User: The target is a bacterial TPR repeat-containing protein: MNTQEFLRLIDKQASCPQTLPKALQALWYDKKGNWNQAHEIVQNANDLDSAWVHAYLHRQEGDLHNARYWYHRSSQPEFVGELNQEWEHITSLLLKKVNTTHGC
The starting design is an antibody Fv: VH: QVQLVQSGAEVKKPGSSVKVSCKASGGTFSKSAIHWVRQAPGQGLEYLGYIALQYDYTVYNEKFKGRVTITADKSTSTAYMELSSLRSEDTAVYYCAREIRIRRSYKLSYWGQGTMVTVSS VL: DVVMTQSPLSLPVTLGQPASISCRSSQSVQYSGGNTMLYWFQQRPGQSPRRLIYKVSNRASGVPDRFSGSGSGTDFTLKISRVEAEDVGVYYCMQSKRLPDTFGQGTKLEIK

Folding the sequences together gives this model.
């Protein structure tokens, strides 16, 4: 699944596929406009990708103090560009990662 | 009512260290970011770094990395800034400043009274 | 580091007249989503600094409405609609988008 297919799925479905990794589930709900659900998912997750999305969510709300902590925890640099560019950047990289691990 | 009270003035020799305290009262300490700023005599403001207390995460100005250490003690609601290997150009008033997160915003800002640190031989 | 440049550095003003202080950053401190990390501080003679304006245009608690902030991108302005004697002091802009946080040089406001 590529980013455009993911965006179409977000448009068509009310709830996120539970088979997606937590980081992608959070990006789904954020794109739907449900910041609180996205944040709940990543704050309960332990993986580096979820920490990266967690950093993005704090940057989106303007809490750079907490965002910087989560960028550090994710081993990712603080994103400098526009918020929608970061969403697309993380989403495309995480979707490539899922496609690679499925080995089709 | 939010207050920040800093430790008293210090006179130090070159090569020594200084540790300035900043005691906060009022508000929820764990929802704070404590910033450290200095002002050399007759000069402008210079940023040292901060501690965000939700995760005890510190960020330093790279100019001072290796010489500055910022810590906090939540049991006493006190933040600390320690500057090591002191030089004469470190002579300044050192301020702490507090921002408190309310919902998704840092809307409150309070400054301590300042601590004069004089470095002379 | 982001260089913050204030103009003027010295600002003599007649009591009751308007004052305007410019701040320009060496790179954009504007954030998409309505969060621009640009702040204004006032330091009265012999006192600690205090925050006047946060995020370009929001007055801090207890700051009179004669103070206003505006601007975008790299160019920002603090205005005082009618200067009062208590407004004497040094005014600093600051950015906190890029580490480290950096201040302008300061603008000394005086009554002439």
């Amino acid at each position: 699944m590529n980013t455009q297919e993911f965006l179409r799925l977000i448009d068509k479905q009310a709830s996120c596929p539970q088979t997606l990794p937590k980081a992608l589930q959070a990006l789904w709900y954020d794109k739907k406009g449900n910041w609180n659900q996205a944040h709940e998912i990543v704050q309960n997750a332990n993986d580096l990708d979820s920490a990266w999305v967690h950093a993005y969510l704090h940057r989106q709300e303007g809490d750079l103090h907490n965002a910087r902590y989560w960028y550090h925890r994710s081993s990712q640099p603080e994103f400098v560009g526009e918020l929608n560019q970061e969403w697309e950047h993380i989403t495309s990289l995480l979707l490539k990662k899922v496609n690679t691990t499925h080995g089709c | 009512q939010v207050q920040l009270v800093q430790s008293g003035a210090e006179v130090k020799k070159p090569g020594s260290s200084v540790k300035v305290s900043c005691k906060a009262s009022g508000g929820t300490f764990s929802k704070s970011a404590i910033h450290w700023v200095r002002q050399a005599p007759g000069q402008g403001l210079e940023y040292l770094g901060y501690i965000a207390l939700q995760y005890d995460y510190t960020v330093y100005n790279e100019k001072f990395k290796g010489r500055v250490t910022i810590t906090a003690d939540k049991s006493t609601s006190t933040a600390y800034m320690e500057l090591s290997s002191l030089r004469s150009e470190d002579t300044a008033v050192y301020y702490c400043a507090r921002e408190i997160r309310i919902r998704r915003s840092y809307k409150l800002s309070y400054w301590g009274q300042g601590t004069m640190v004089t470095v002379s031989s | 580091d982001v260089v913050m440049t204030q103009s003027p550095l010295s600002l003599p003003v007649t009591l009751g007249q308007p004052a305007s202080i410019s701040c320009r950053s060496s790179q954009s401190v504007q954030y998409s989503g309505g969060n621009t990390m640009l702040y204004w501080f006032q330091q009265r003679p012999g006192q600690s600094p205090r925050r006047l304006i946060y995020k370009v245009s929001n007055r801090a608690s207890g700051v009179p409405d004669r103070f206003s902030g505006s601007g975008s991108g790299t160019d920002f302005t603090l205005k005082i609609s009618r200067v009062e004697a208590e407004d004497v002091g040094v005014y600093y802009c600051m950015q906190s988008k890029r580490l480290p946080d950096t201040f302008g040089q300061g603008t000394k406001l005086e009554i002439k």
How does it sit on the target?

Model: It has no reliably predicted position there. All structures and binding changes described here come from computation, not experiment. Residues are numbered sequentially along each chain, without an antibody numbering scheme.

User: What happens on changing VH alanine 52 to leucine?

Model: Ala52 is in CDR-H2, and the uncertain pose leaves its contacts unknown. Predicted binding is greatly improved, and this candidate becomes the current lead. Leu52 rests against target His65, so the larger nonpolar side chain probably helps anchor the antibody on that helix.

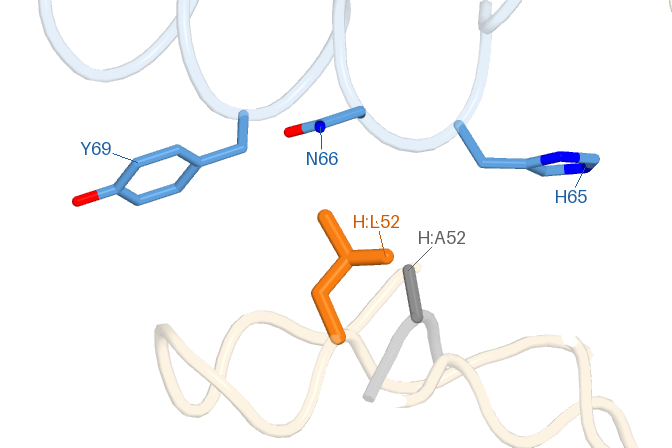
VH alanine 52 to leucine, with the old side chain gray, the new one orange, and target His65, Asn66 and Tyr69 blue. Only one of the repeated predictions is pictured each time, with dashes for its possible hydrogen bonds; the text goes by what most predictions agree on, which may be fewer bonds.

User: And VH alanine 33 to valine?

Model: Ala33, in CDR-H1, makes no consistent target contact. Computed binding goes up, and the replacement is kept. Val33 meets target His65, plausibly filling space beside its ring. Nearby contacts shift too: VH Glu99 gains a hydrogen bond to His65, and VH Arg101 and Arg104 form salt bridges to target Asp63 and Glu61 respectively, while VH His35, Tyr50 and Ser105 lose interactions.

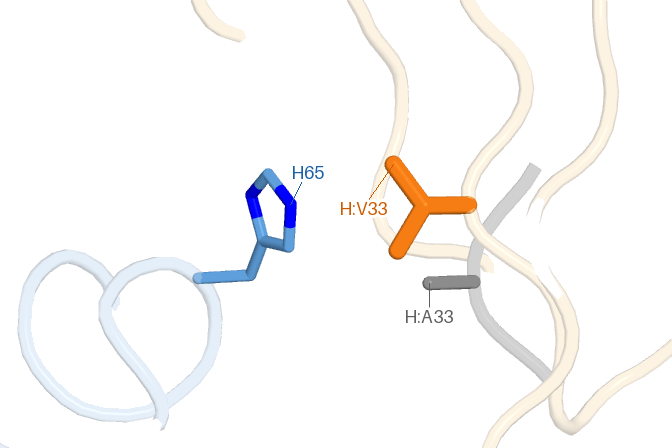
VH alanine 33 to valine, beside target His65.

User: What about VL tyrosine 31 to valine?

Model: Tyr31, in CDR-L1, lies against target Arg59, Gly62 and Leu64. Predicted binding is essentially unchanged, so the current lead keeps tyrosine. Valine still reaches Arg59 and Leu64, though it misses Gly62 and VL Ser32 leaves target Leu83. A smaller nonpolar group appears sufficient here.

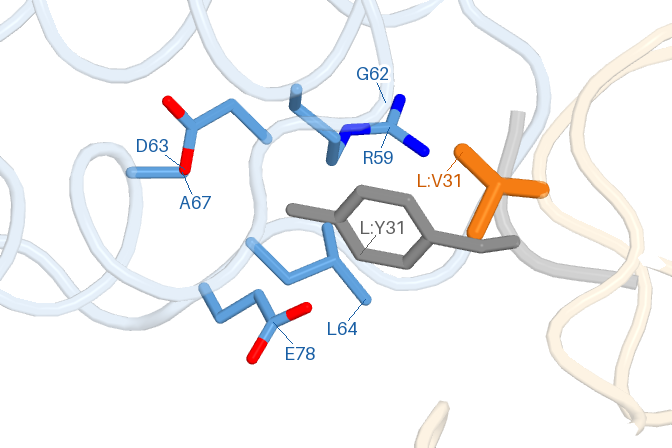
VL tyrosine 31 to valine, near target Arg59, Gly62 and Leu64.

User: How does VH tyrosine 55 to glycine fare?

Model: This CDR-H2 ring packs against target Tyr69 and Trp70. The modelled interface deteriorates sharply. Glycine only grazes Tyr69, and the VL Ser96 backbone loses its hydrogen bond to target Arg68. VH Leu52 picks up contact with Tyr69, but apparently cannot make up for the missing aromatic surface.

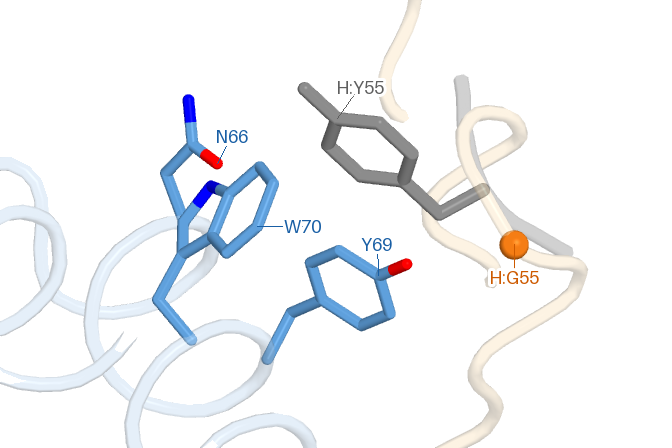
VH tyrosine 55 to glycine, with target Asn66, Tyr69 and Trp70.

User: What does VH leucine 52 to isoleucine do?

Model: In the current lead, Leu52 sits against target His65 and Asn66. Computed binding goes down. Isoleucine only brushes these residues and Tyr69. VH Val33 and Glu99 lose hold of His65, and VH Arg101 of target Asp63, although VH Ser105 and Lys107 gain contacts. Since the two side chains are equal in size, branching nearer the backbone probably spoils the fit.

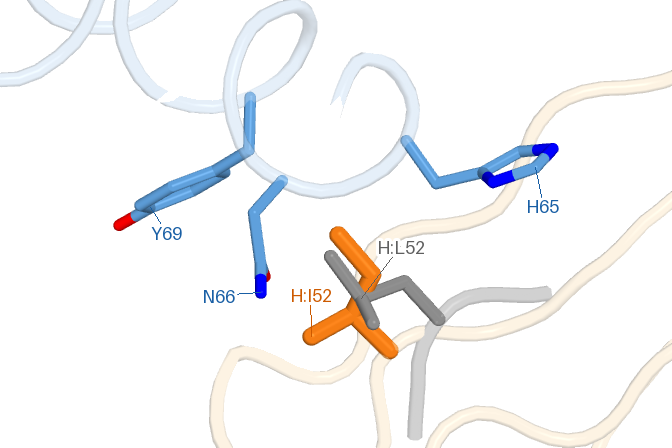
VH leucine 52 to isoleucine, with target His65, Asn66 and Tyr69.

User: And VL tyrosine 31 to arginine?

Model: The tyrosine covers target Arg59, Gly62 and Leu64. This replacement is predicted to be very harmful. Arg31 forms a salt bridge with target Glu78 but brings its positive charge close to Arg59, and the VL Lys97 backbone loses its hydrogen bond to target Arg68. Because valine is tolerated, repulsion is a likelier cause than loss of the ring.

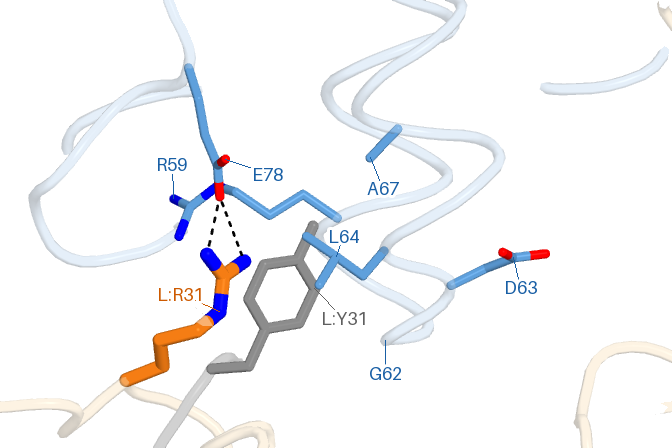
VL tyrosine 31 to arginine, near target Arg59, Leu64 and Glu78.

User: What follows from VL asparagine 35 to aspartate?

Model: Asn35, in CDR-L1, rests on target Gly62. Predicted binding is strongly reduced. Aspartate makes only glancing contact with target Glu61 and Gly62, VL Tyr31 comes off Gly62, and VL Ser32 trades target Leu83 for Glu82. The side chain's shape hardly changes, which suggests that a negative charge near Glu61 is the problem.

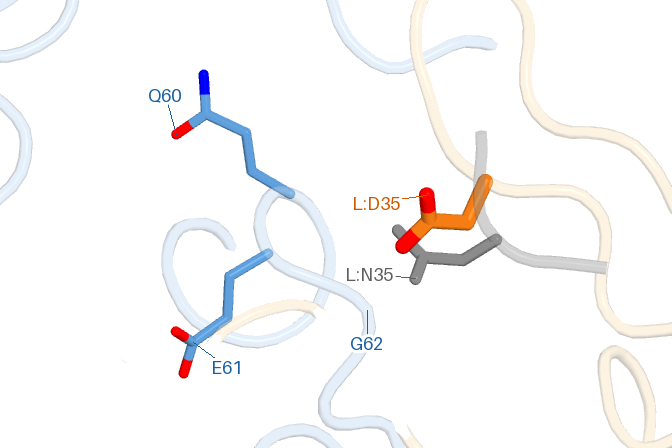
VL asparagine 35 to aspartate, beside target Gln60, Glu61 and Gly62.

User: How about VH tyrosine 57 to asparagine?

Model: Tyr57, in CDR-H2, spans target Arg68, Tyr69 and His72. The replacement is predicted to be harmless, but is not carried forward. Asparagine retains only the Tyr69 contact, and VH Glu99 loses its hydrogen bond to target His65. The ring's wider reach seems to add little.

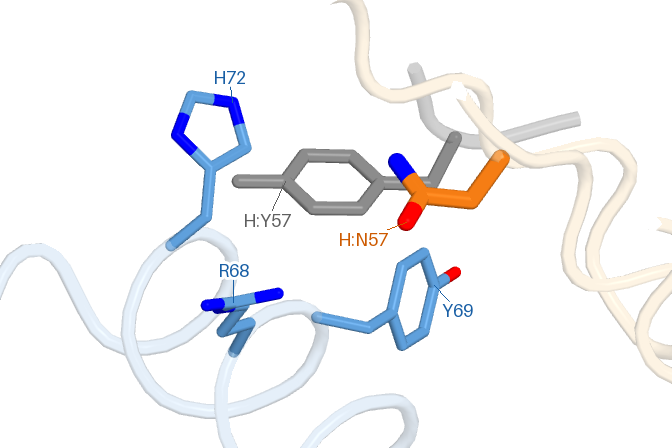
VH tyrosine 57 to asparagine, with target Arg68, Tyr69 and His72.

User: And VL glycine 33 to aspartate?

Model: Gly33, in CDR-L1, just skims target Leu83. Computed binding goes down steeply. Aspartate lightly touches target Arg59 and Leu83 without forming a salt bridge, while VL Tyr31 loses Arg59 and Gly62, and VL Ser32 loses Leu83. Adding a side chain may distort a loop that relies on glycine's small size or flexibility.

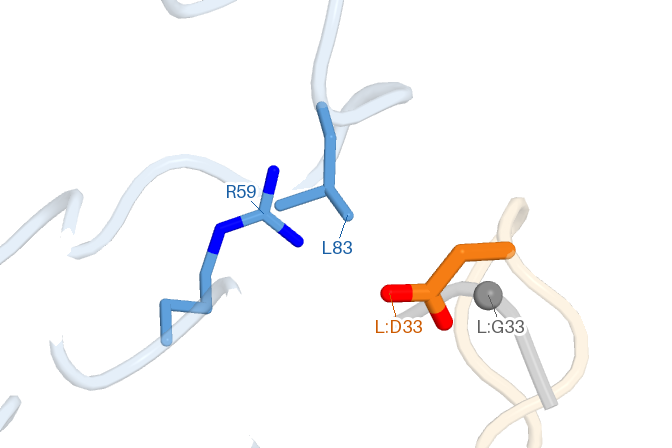
VL glycine 33 to aspartate, with the old binder overlaid on the new pose near target Arg59 and Leu83.

User: What is the effect of VH glutamate 99 to asparagine?

Model: Glu99, in CDR-H3, hydrogen-bonds to target His65. Predicted binding is about unchanged, and the current lead stands. Asparagine has no lasting target contact, so that bond looks dispensable, perhaps because water can satisfy the same groups.

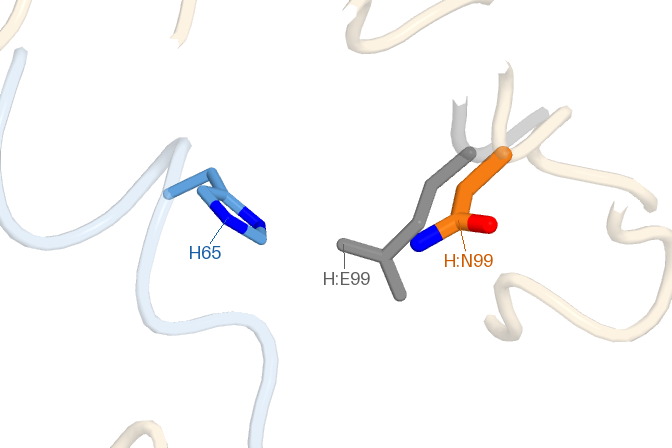
VH glutamate 99 to asparagine, beside target His65.

User: What about VH leucine 52 to alanine?

Model: Leu52 contacts target His65 and Asn66. With alanine restored, the modelled interface deteriorates greatly. The methyl group scarcely reaches Asn66, and a new hydrogen bond from VH Tyr55 to target Trp70 does not compensate. Even with VH Val33 present, leucine's reach seems necessary.

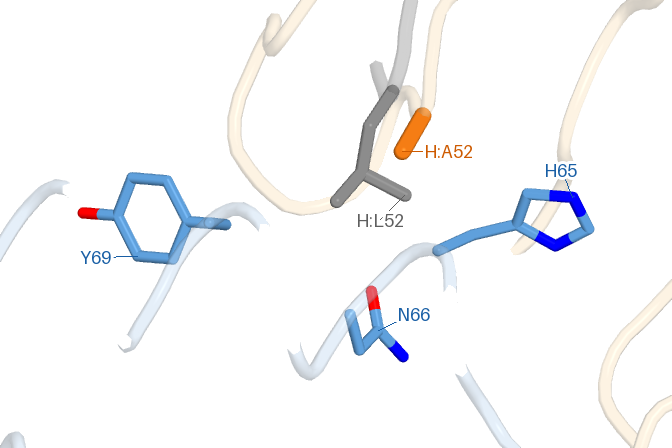
VH leucine 52 to alanine, near target His65, Asn66 and Tyr69.

User: And VH leucine 52 to glutamine?

Model: Leucine offers target His65 and Asn66 a nonpolar surface. Predicted binding is much reduced. Glutamine hydrogen-bonds to Asn66 but gives up the packing, and new VL contacts with target Gln60 and Val80 fail to offset this. Taken with alanine and isoleucine, this suggests that size, shape and nonpolar character all matter here.

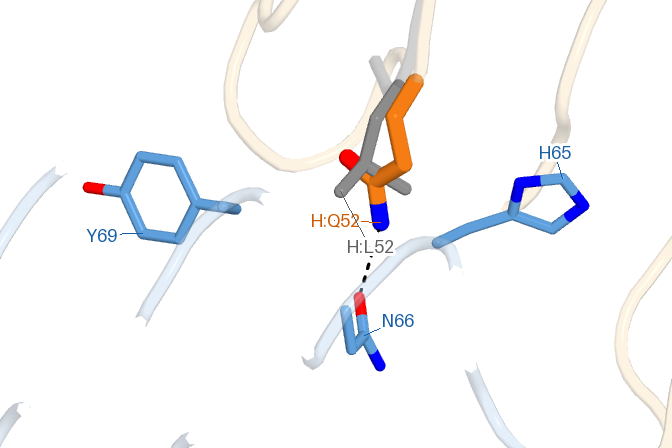
VH leucine 52 to glutamine, beside target His65, Asn66 and Tyr69.

User: How does VH arginine 101 to lysine fare?

Model: Arg101, in CDR-H3, forms salt bridges with target Glu61 and Asp63. The replacement is predicted to be helpful, and this candidate becomes the current lead. Lysine keeps both bridges and also packs against Asp63. Its slimmer tip may settle more closely into this acidic patch.

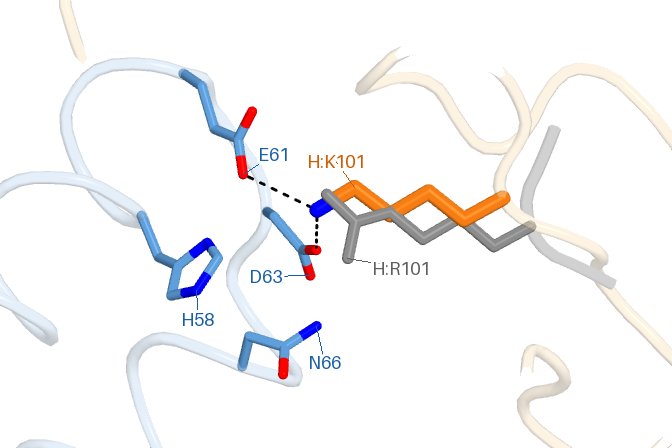
VH arginine 101 to lysine, with target His58, Glu61, Asp63 and Asn66.

User: What does VL serine 32 to tyrosine do?

Model: Ser32, in CDR-L1, touches target Arg59 and Leu83 and hydrogen-bonds to the Arg59 backbone. Computed binding goes down. Tyrosine keeps the packing and extends to target Gly81 and Glu82, but the hydrogen bond disappears. That close polar fit is probably worth more than the added surface.

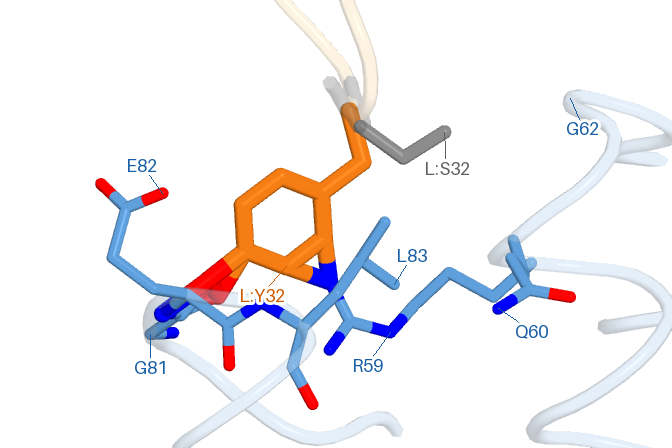
VL serine 32 to tyrosine, near target Arg59, Gly81, Glu82 and Leu83.

User: And VH tyrosine 57 to asparagine, now alongside VH Lys101?

Model: Tyr57 still lies across target Arg68, Tyr69 and His72. Predicted binding is again effectively unchanged, and tyrosine stays. As before, asparagine touches only Tyr69 and the bond from VH Glu99 to target His65 is lost, supporting the idea that the lost contacts are secondary.

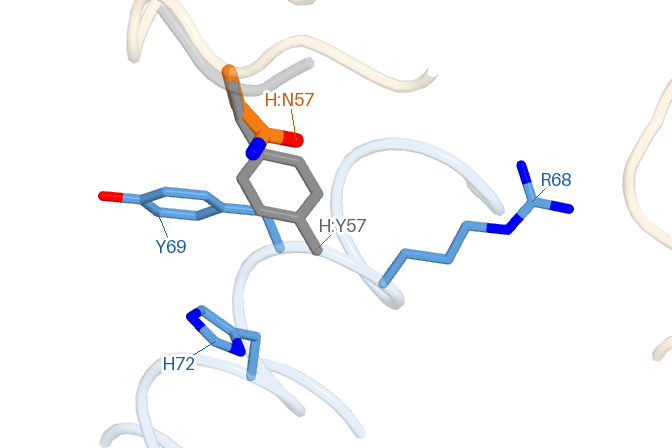
VH tyrosine 57 to asparagine, beside target Arg68, Tyr69 and His72.

User: Which candidate ranks highest overall?

Model: The one combining VH Val33, Leu52 and Lys101. Its predicted binding is greatly improved over the start, and its interface is modelled with confidence.
Its sequence is: VH: QVQLVQSGAEVKKPGSSVKVSCKASGGTFSKSVIHWVRQAPGQGLEYLGYILLQYDYTVYNEKFKGRVTITADKSTSTAYMELSSLRSEDTAVYYCAREIKIRRSYKLSYWGQGTMVTVSS VL: DVVMTQSPLSLPVTLGQPASISCRSSQSVQYSGGNTMLYWFQQRPGQSPRRLIYKVSNRASGVPDRFSGSGSGTDFTLKISRVEAEDVGVYYCMQSKRLPDTFGQGTKLEIK

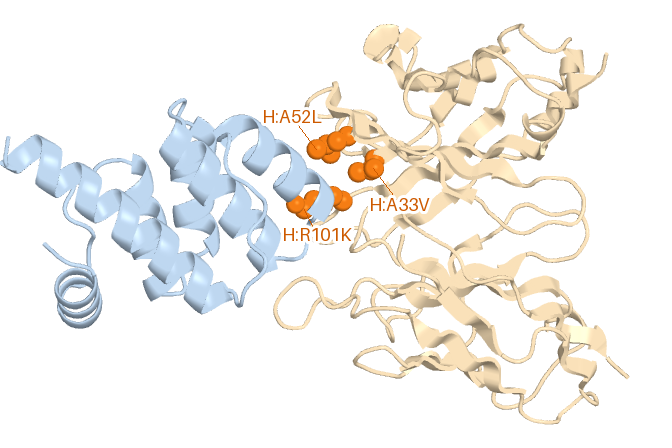
The whole final complex, with the target pale blue, the binder pale orange, and side chains that differ from the start as orange spheres.

User: What does this target want from a binder?

Model: The predictions favor close packing on the target helix bearing His65, Asn66, Tyr69 and Trp70, supplied by leucine at VH 52, valine at VH 33 and an aromatic ring at VH 55. Target Glu61 and Asp63 suit positive partners, namely VH Arg104 and, at VH 101, lysine in preference to arginine.

Around target Arg59, Gly62 and Leu64, they favor neutral CDR-L1 residues: tyrosine or valine at VL 31, serine at 32, glycine at 33 and asparagine at 35. VH 57 and 99 are more forgiving, each accepting asparagine.

The replacements to avoid, on these predictions, are a short, beta-branched or polar side chain at VH 52, glycine at VH 55, positive charge at VL 31, a bulky ring at VL 32, and aspartate at VL 33 or 35.